The target is a DUF6566 domain-containing protein from Burkholderia, shown here as what may be one domain of it: MNDIDRTVTSDTYRNHVIAVTVVRGPRGAWLPRVSIAHGEAGHGRALPGQDEPEWPSEAEAVRAGLARGREAIDAGEAPPPA
The binder is a 70-residue minibinder, and the starting design, which served as the first reference, is: MKKDNPSKEELEELYAEVYQLAEATVKAGMSSAKFIRIVLENITDNKEVIDEFEKEAEKIFKELKAKKAQ

A model of the two together, with the target as the first chain:
């Protein structure tokens, strides 16, 4: 069992960090796992994987994970103070 | 024993990923690299790898934070 079948991508969006880890699932497709963090404390959280269809490639899973991260940020947060 | 001998490619790949995460956390103004451990836990179930790369992440974070302060 190896950790080689994975990709981690990160992006900065509205002063949040989105991290997407894709791993190869048991059926051979790619599953995104999304975490976001905001603020100086770095109190991050993993997003629930409730609508995580299997993806045929890493790139497609990464794109889906980034979109979920952006949506969670847009839906959940007032802008931080200046 | 000091360390396992994972493949060089595996170490370089994980290091690059942790480096990018540390860079993003510094750019976001975070005061620590604790978020990187959360991401490491999404990457692997191997606690020894998580613990060692969390230490590497803290080192990288501090170095990048010092450089960004310039």
């Amino acid at each position: 069992m190896n950790d080689i079948d994975r990709t981690v991508t990160s992006d900065t969006y509205r002063n949040h960090v989105i991290a997407v880890t894709v791993v190869r699932g048991p059926r051979g497709a790619w599953l995104p796992r999304v975490s976001i963090a905001h603020g100086e404390a770095g109190h991050g959280r993993a997003l629930p994987g409730q609508d995580e269809p299997e993806w045929p490639s890493e790139a497609e899973a990464v794109r889906a994970g980034l979109a979920r991260g952006r949506e969670a940020i847009d839906a959940g947060e007032a802008p931080p103070p200046a | 024993m000091k360390k396992d001998n994972p493949s060089k490619e595996e170490l370089e790949e994980l290091y690059a990923e942790v480096y990018q995460l540390a860079e993003a956390t510094v750019k976001a103004g975070m005061s620590s690299a604790k978020f990187i451990r959360i991401v490491l836990e999404n990457i692997t179930d191997n606690k020894e790898v998580i613990d060692e790369f969390e230490k590497e992440a803290e080192k990288i974070f501090k170095e990048l934070k010092a450089k960004k302060a310039q």
Every structure described here was modelled, and whether an edit raised, lowered or preserved binding was likewise judged by computation, not measured.

The first mutant carried P6F and A16D. The effect of this pair on binding was predicted to be neutral, so the reference stayed as it was. Pro6 lies in the binder's leading loop and Ala16 in helix 1. Neither had a lasting contact with the target, and neither did Phe6 or Asp16. Residues that sit away from the interface probably have little say in binding, even when their chemistry changes sharply.

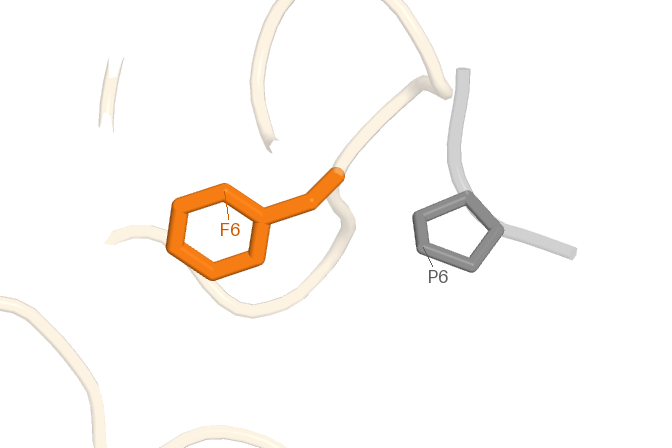
P6F, with the old side chain in gray and the new one in orange; no target residue (these are drawn in blue) is close enough to appear. Only one of the repeated predictions is pictured each time, with dashes for its possible hydrogen bonds; a bond that most other predictions lack is treated as absent in the text.

The second mutant combined V39P and I43E, both in helix 2. Here's the takeaway for the pair: binding was predicted to deteriorate by a large margin, and the reference was kept. Val39 had packed against target Ala19, and Ile43 against target Arg6, Val8 and Thr21. The model could not place the mutant reliably, so its new contacts are unknown. Proline tends to disrupt helices, which may have contributed, but the two edits were not separated.

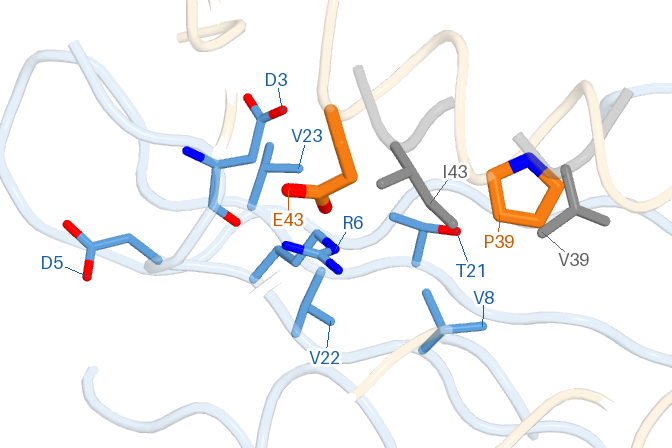
V39P and I43E laid onto the earlier design's pose, near target Arg6, Val8 and Thr21.

Next came E17T in helix 1 with M30Y in the loop between the helices. Summary for the pair: a predicted setback, so neither edit was carried forward. In the reference, Glu17 formed a salt bridge with target Arg6 and a hydrogen bond to the backbone of target Val8, while Met30 packed on target Val17, Ala37 and Gly42. No trustworthy pose came back for the mutant. Threonine has no charge to pair with Arg6, a plausible part of the loss.

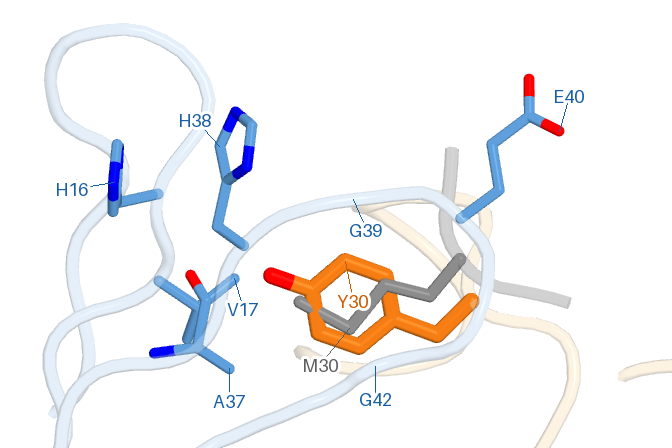
M30Y, near target Val17, Ala37 and Gly42.

The fourth mutant held A24Y in helix 1 and F35L in helix 2. The effect of this pair on binding was predicted to be strongly detrimental, and the reference stood. Ala24 had packed on target Val17. Phe35 had covered a broad patch of the target: Val17, Ala19, Ser35, Ile36, Ala37 and Gly44. The mutant's placement was too uncertain to read contacts from. Tyrosine is far larger than alanine and may have crowded its site, though the share owed to F35L is unknown.

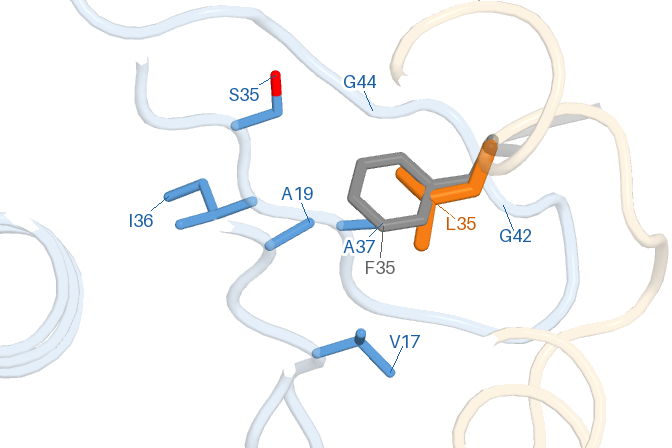
F35L laid onto the earlier design's pose, near target Val17, Ala19, Ile36 and Ala37.

F35D and N42T, both in helix 2, were tried together. Here's the takeaway for this mutant: binding was predicted to deteriorate greatly, and the reference remained. Phe35 had filled the patch just described. Asn42 had packed on target Thr21 and Arg33 and hydrogen-bonded to target Ser35. The modelled complex was again unreliable. Aspartate puts a negative charge where a ring had met mostly nonpolar residues, a likely mismatch, but N42T may have added to the damage.

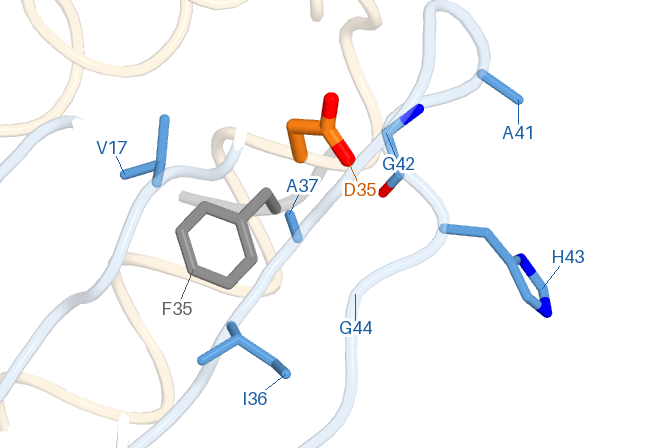
F35D laid onto the earlier design's pose, near target Val17, Ile36, Ala37 and Gly44.

A28V, late in helix 1, was paired with M30G in the loop. Summary for the pair: a large predicted improvement, and both edits were carried into a new reference. Ala28 had made only marginal contact with target Asn15 and Val17, whereas Val28 packed on target Thr12, Asn15, His16 and Gly39. Gly30 gave up Met30's packing but gained a backbone-to-backbone hydrogen bond with target Gly39. Binder Phe35 also came to pack on target His43. Valine's extra bulk probably helped it reach its neighbors, but the gain belongs to the pair.

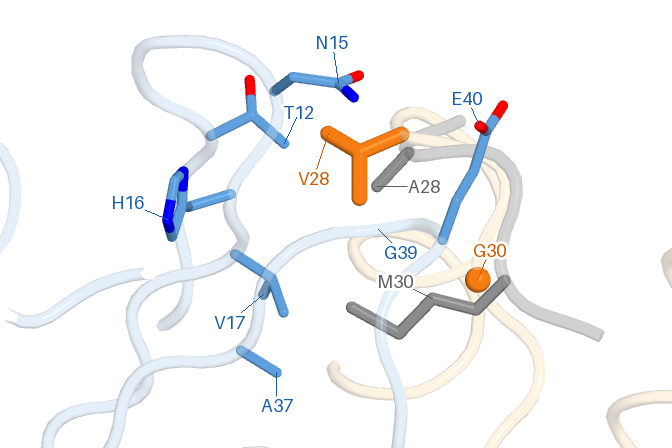
A28V and M30G, near target Thr12, Asn15, His16 and Gly39.

Against this new reference, V39I and I43V exchanged similar side chains in helix 2. The effect of the pair on binding was predicted to be detrimental, so Val39 and Ile43 stayed. Ile39 kept target Ala19 and added Val8, yet Val43 only grazed target Arg6, Val8 and Thr21, where Ile43 had packed on Val8 and Thr21. Binder Asn42 also lost its packing on target Arg33 and its hydrogen bond to target Ser35. Valine is slightly smaller than isoleucine, which may explain the looser fit at position 43.

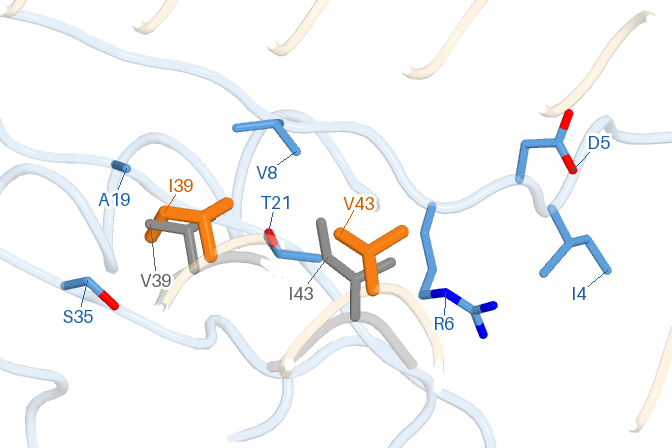
V39I and I43V, near target Val8, Ala19 and Thr21.

The next mutant placed E13H and A24S in helix 1. Here's the takeaway for the pair: binding was predicted to hold steady, and the reference was not replaced. Glu13 had only brushed target Arg6, while His13 packed on target Ile4. Ala24 had slight contacts with target Ser10, Thr12 and Val17, and Ser24 formed a hydrogen bond to Ser10. The backbone of binder Asn42 gained one to target Arg33. Why these additions brought no predicted gain is not clear from the contacts.

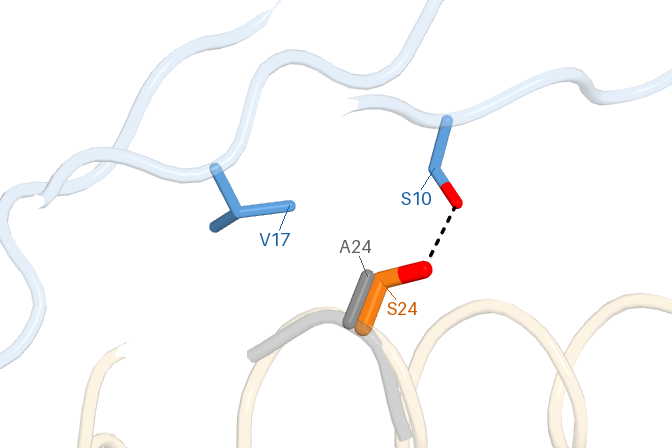
A24S, near target Ser10 and Val17.

K3N in the leading loop was then joined to F35Q in helix 2. Summary for the pair: a neutral change by prediction, with the reference retained. Position 3 had no lasting target contact before or after. Gln35 kept packing on target Val17 and Ala37, added Ala19, and hydrogen-bonded to Ser35 and to the backbones of Val17 and Ser35. It lost the packing on Ile36 and His43, and Gly30's backbone bond to target Gly39 also disappeared. The new polar contacts may have offset the lost ring.

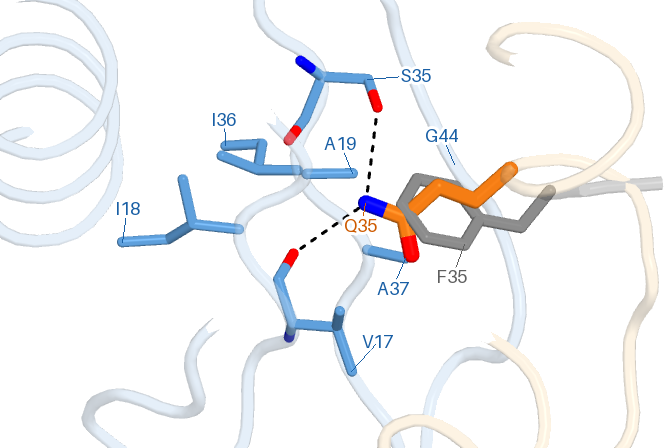
F35Q, near target Val17, Ala19, Ser35 and Ala37.

E17A returned to helix 1, alongside G30E in the loop. The effect of the pair on binding was predicted to be detrimental, and neither edit was kept. Glu17 had packed on target Arg6, Thr7 and Val8 and hydrogen-bonded to the backbone of Thr7; Ala17 retained only the packing on Val8. Glu30 packed on target Gly42 but lost Gly30's backbone bond to target Gly39. Alanine's short, uncharged side chain cannot replace glutamate's polar contacts, a probable part of the decline.

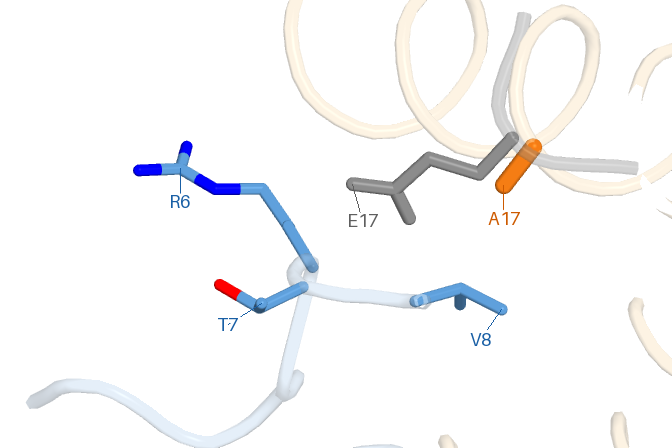
E17A, near target Arg6, Thr7 and Val8.

Two neighbors in helix 1 changed next, A24T and T25F. Here's the takeaway for the pair: binding was predicted to improve plainly, and both edits joined the reference. Ala24 and Thr25 had each made only faint contact. Thr24 hydrogen-bonded to target Ser10 and packed on Ser10, Asp11 and Val17, while Phe25 packed on target Val17 and Ala37. Threonine offers both a hydroxyl and a methyl group, and phenylalanine a broad nonpolar surface, which seems to suit these neighbors. The edits were not tested apart.

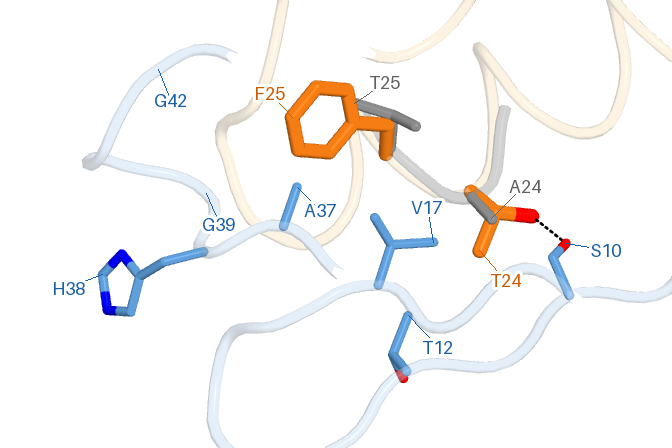
A24T and T25F, near target Ser10, Val17 and Ala37.

On that updated reference, G30L in the loop was combined with N42Y in helix 2. Summary for the pair: a large predicted setback, so Gly30 and Asn42 stayed. Gly30 was by then only lightly touching target Gly39, while Asn42 packed on target Arg33 and hydrogen-bonded to target Ser35. The mutant yielded no dependable pose. Tyrosine lacks asparagine's amide group, so the link to Ser35 may have been hard to replace, though G30L could equally have been at fault.

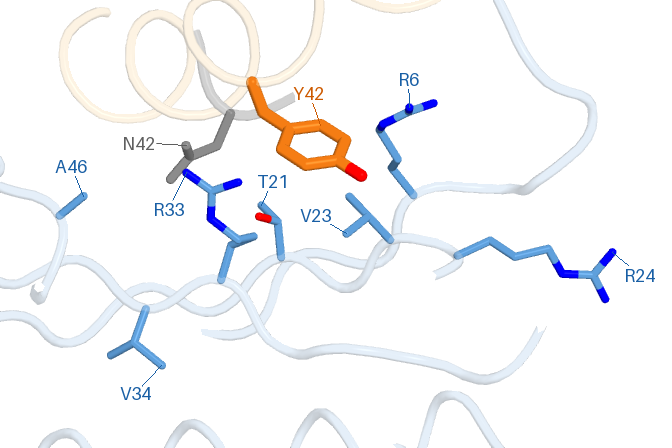
N42Y, near target Thr21, Arg33 and Ala46.

E17I and L21F both fell in helix 1. The effect of the pair on binding was predicted to be strongly detrimental, and the reference was kept. Glu17 had formed a salt bridge with target Arg6 and packed on Arg6 and Thr7; Ile17 packed on Val8 instead. Leu21 had touched the target lightly, whereas Phe21 packed on target Val8, Ser10, Val17 and Ala19. Meanwhile, binder Thr24 lost its packing on Ser10 and Asp11. Extra nonpolar contact evidently did not compensate, perhaps because the charge pairing was gone.

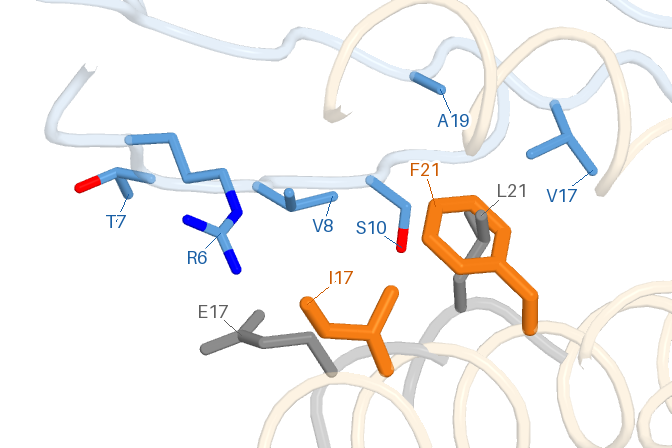
E17I and L21F, near target Arg6, Val8, Ser10 and Val17.

K34Q and F35L changed adjacent residues of helix 2. Here's the takeaway for the pair: binding was predicted to deteriorate severely, leaving the reference in place. Lys34 had packed on target His43, and Phe35 on target Val17, Ser35, Ile36, Ala37 and His43. The mutant could not be positioned with confidence. Leucine has neither phenylalanine's ring nor the hydrogen-bonding group that glutamine brought to this position, a possible reason for the loss, although K34Q was changed too.

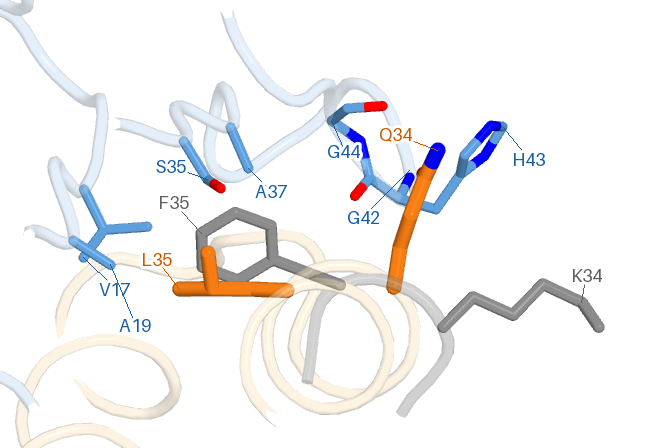
K34Q and F35L laid onto the earlier design's pose, near target Val17, Ser35, Ala37 and His43.

V28I in helix 1 was tested with F35T in helix 2. Summary for the pair: another large predicted setback, with neither edit retained. Val28 had packed on target Thr12, Asn15, His16 and Gly39, and Phe35 on the patch around Val17 and Ala37. No reliable arrangement emerged for the mutant. Threonine is much smaller than phenylalanine and probably left part of that patch uncovered; what V28I did alone cannot be told.

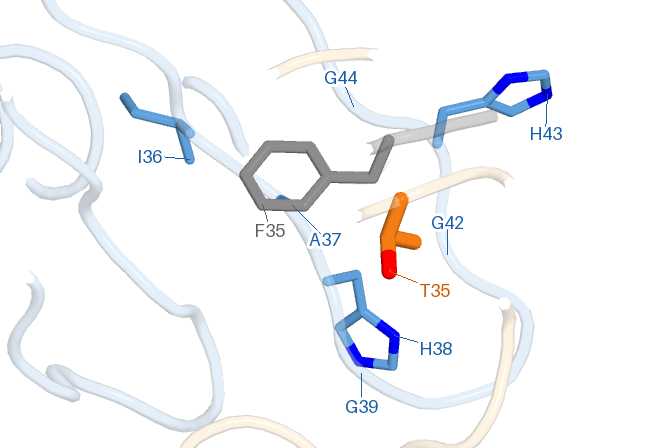
F35T, near target Ile36, Ala37, Gly42 and His43.

Finally, F25L and V28R were made in helix 1. The effect of the pair on binding was predicted to be strongly detrimental, so Phe25 and Val28 remained. Leu25 kept target Val17 but lost Ala37. Arg28 packed on target Thr12 and Val17 but lost Asn15, His16 and Gly39. Binder Thr24 also lost its packing on Ser10 and Asp11, and Lys34 its packing on His43. Arginine's long, charged side chain seems a poor substitute for compact valine here, though F25L may share the blame.

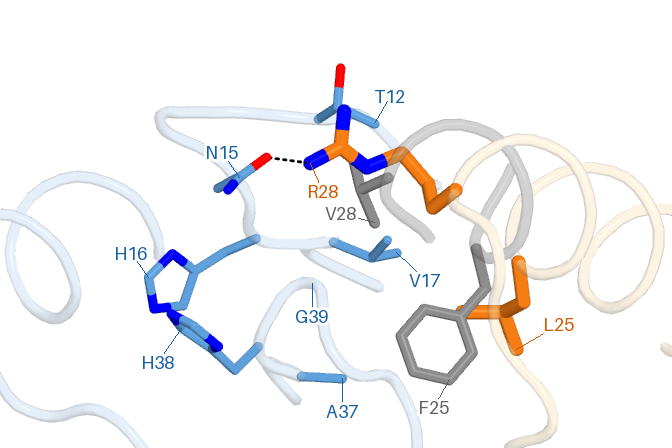
F25L and V28R, near target Asn15, His16, Val17 and Ala37.

The best design overall was therefore the reference carrying A24T, T25F, A28V and M30G, predicted to bind far better than the starting design: MKKDNPSKEELEELYAEVYQLAETFVKVGGSSAKFIRIVLENITDNKEVIDEFEKEAEKIFKELKAKKAQ

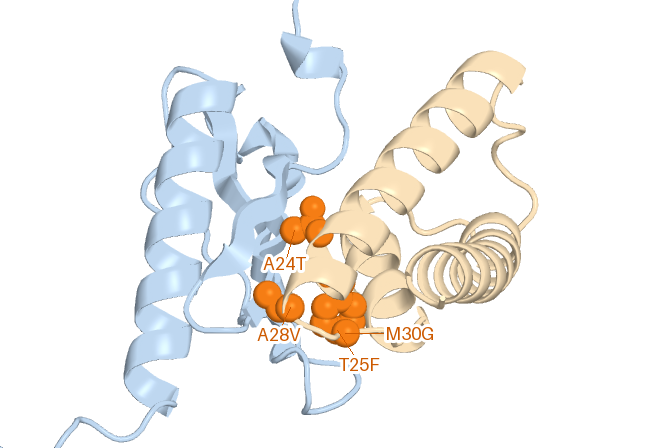
The whole final complex, with the target in pale blue, the binder in pale orange, and the side chains that differ from the start as orange spheres.

Taken together, the predictions favored a binder that meets this target with two helices. In helix 1, position 17 favored glutamate, whose charge can pair with target Arg6; threonine, alanine and isoleucine all appeared in weaker mutants, though never alone. Position 24 favored a small side chain, with threonine in the best design, serine neutral and tyrosine part of a large loss. Phenylalanine at 25 and valine at 28 supplied nonpolar contact near target Val17 and His16.

In the loop, glycine at 30 was favored over the larger residues tried, but always alongside another edit. In helix 2, position 35 called for a side chain that covers the patch around target Val17 and Ala37: phenylalanine served, glutamine was tolerated, and leucine, aspartate and threonine accompanied large losses. Asparagine at 42, which reaches target Ser35 and Arg33, and isoleucine at 43, which packs near target Val8 and Thr21, were also best left alone.

What the predictions advised against was proline within helix 2, charge placed in nonpolar patches, and trading the Glu17 contacts for more nonpolar surface. Because the edits came in pairs, these remain leanings, and single edits would be needed to settle them.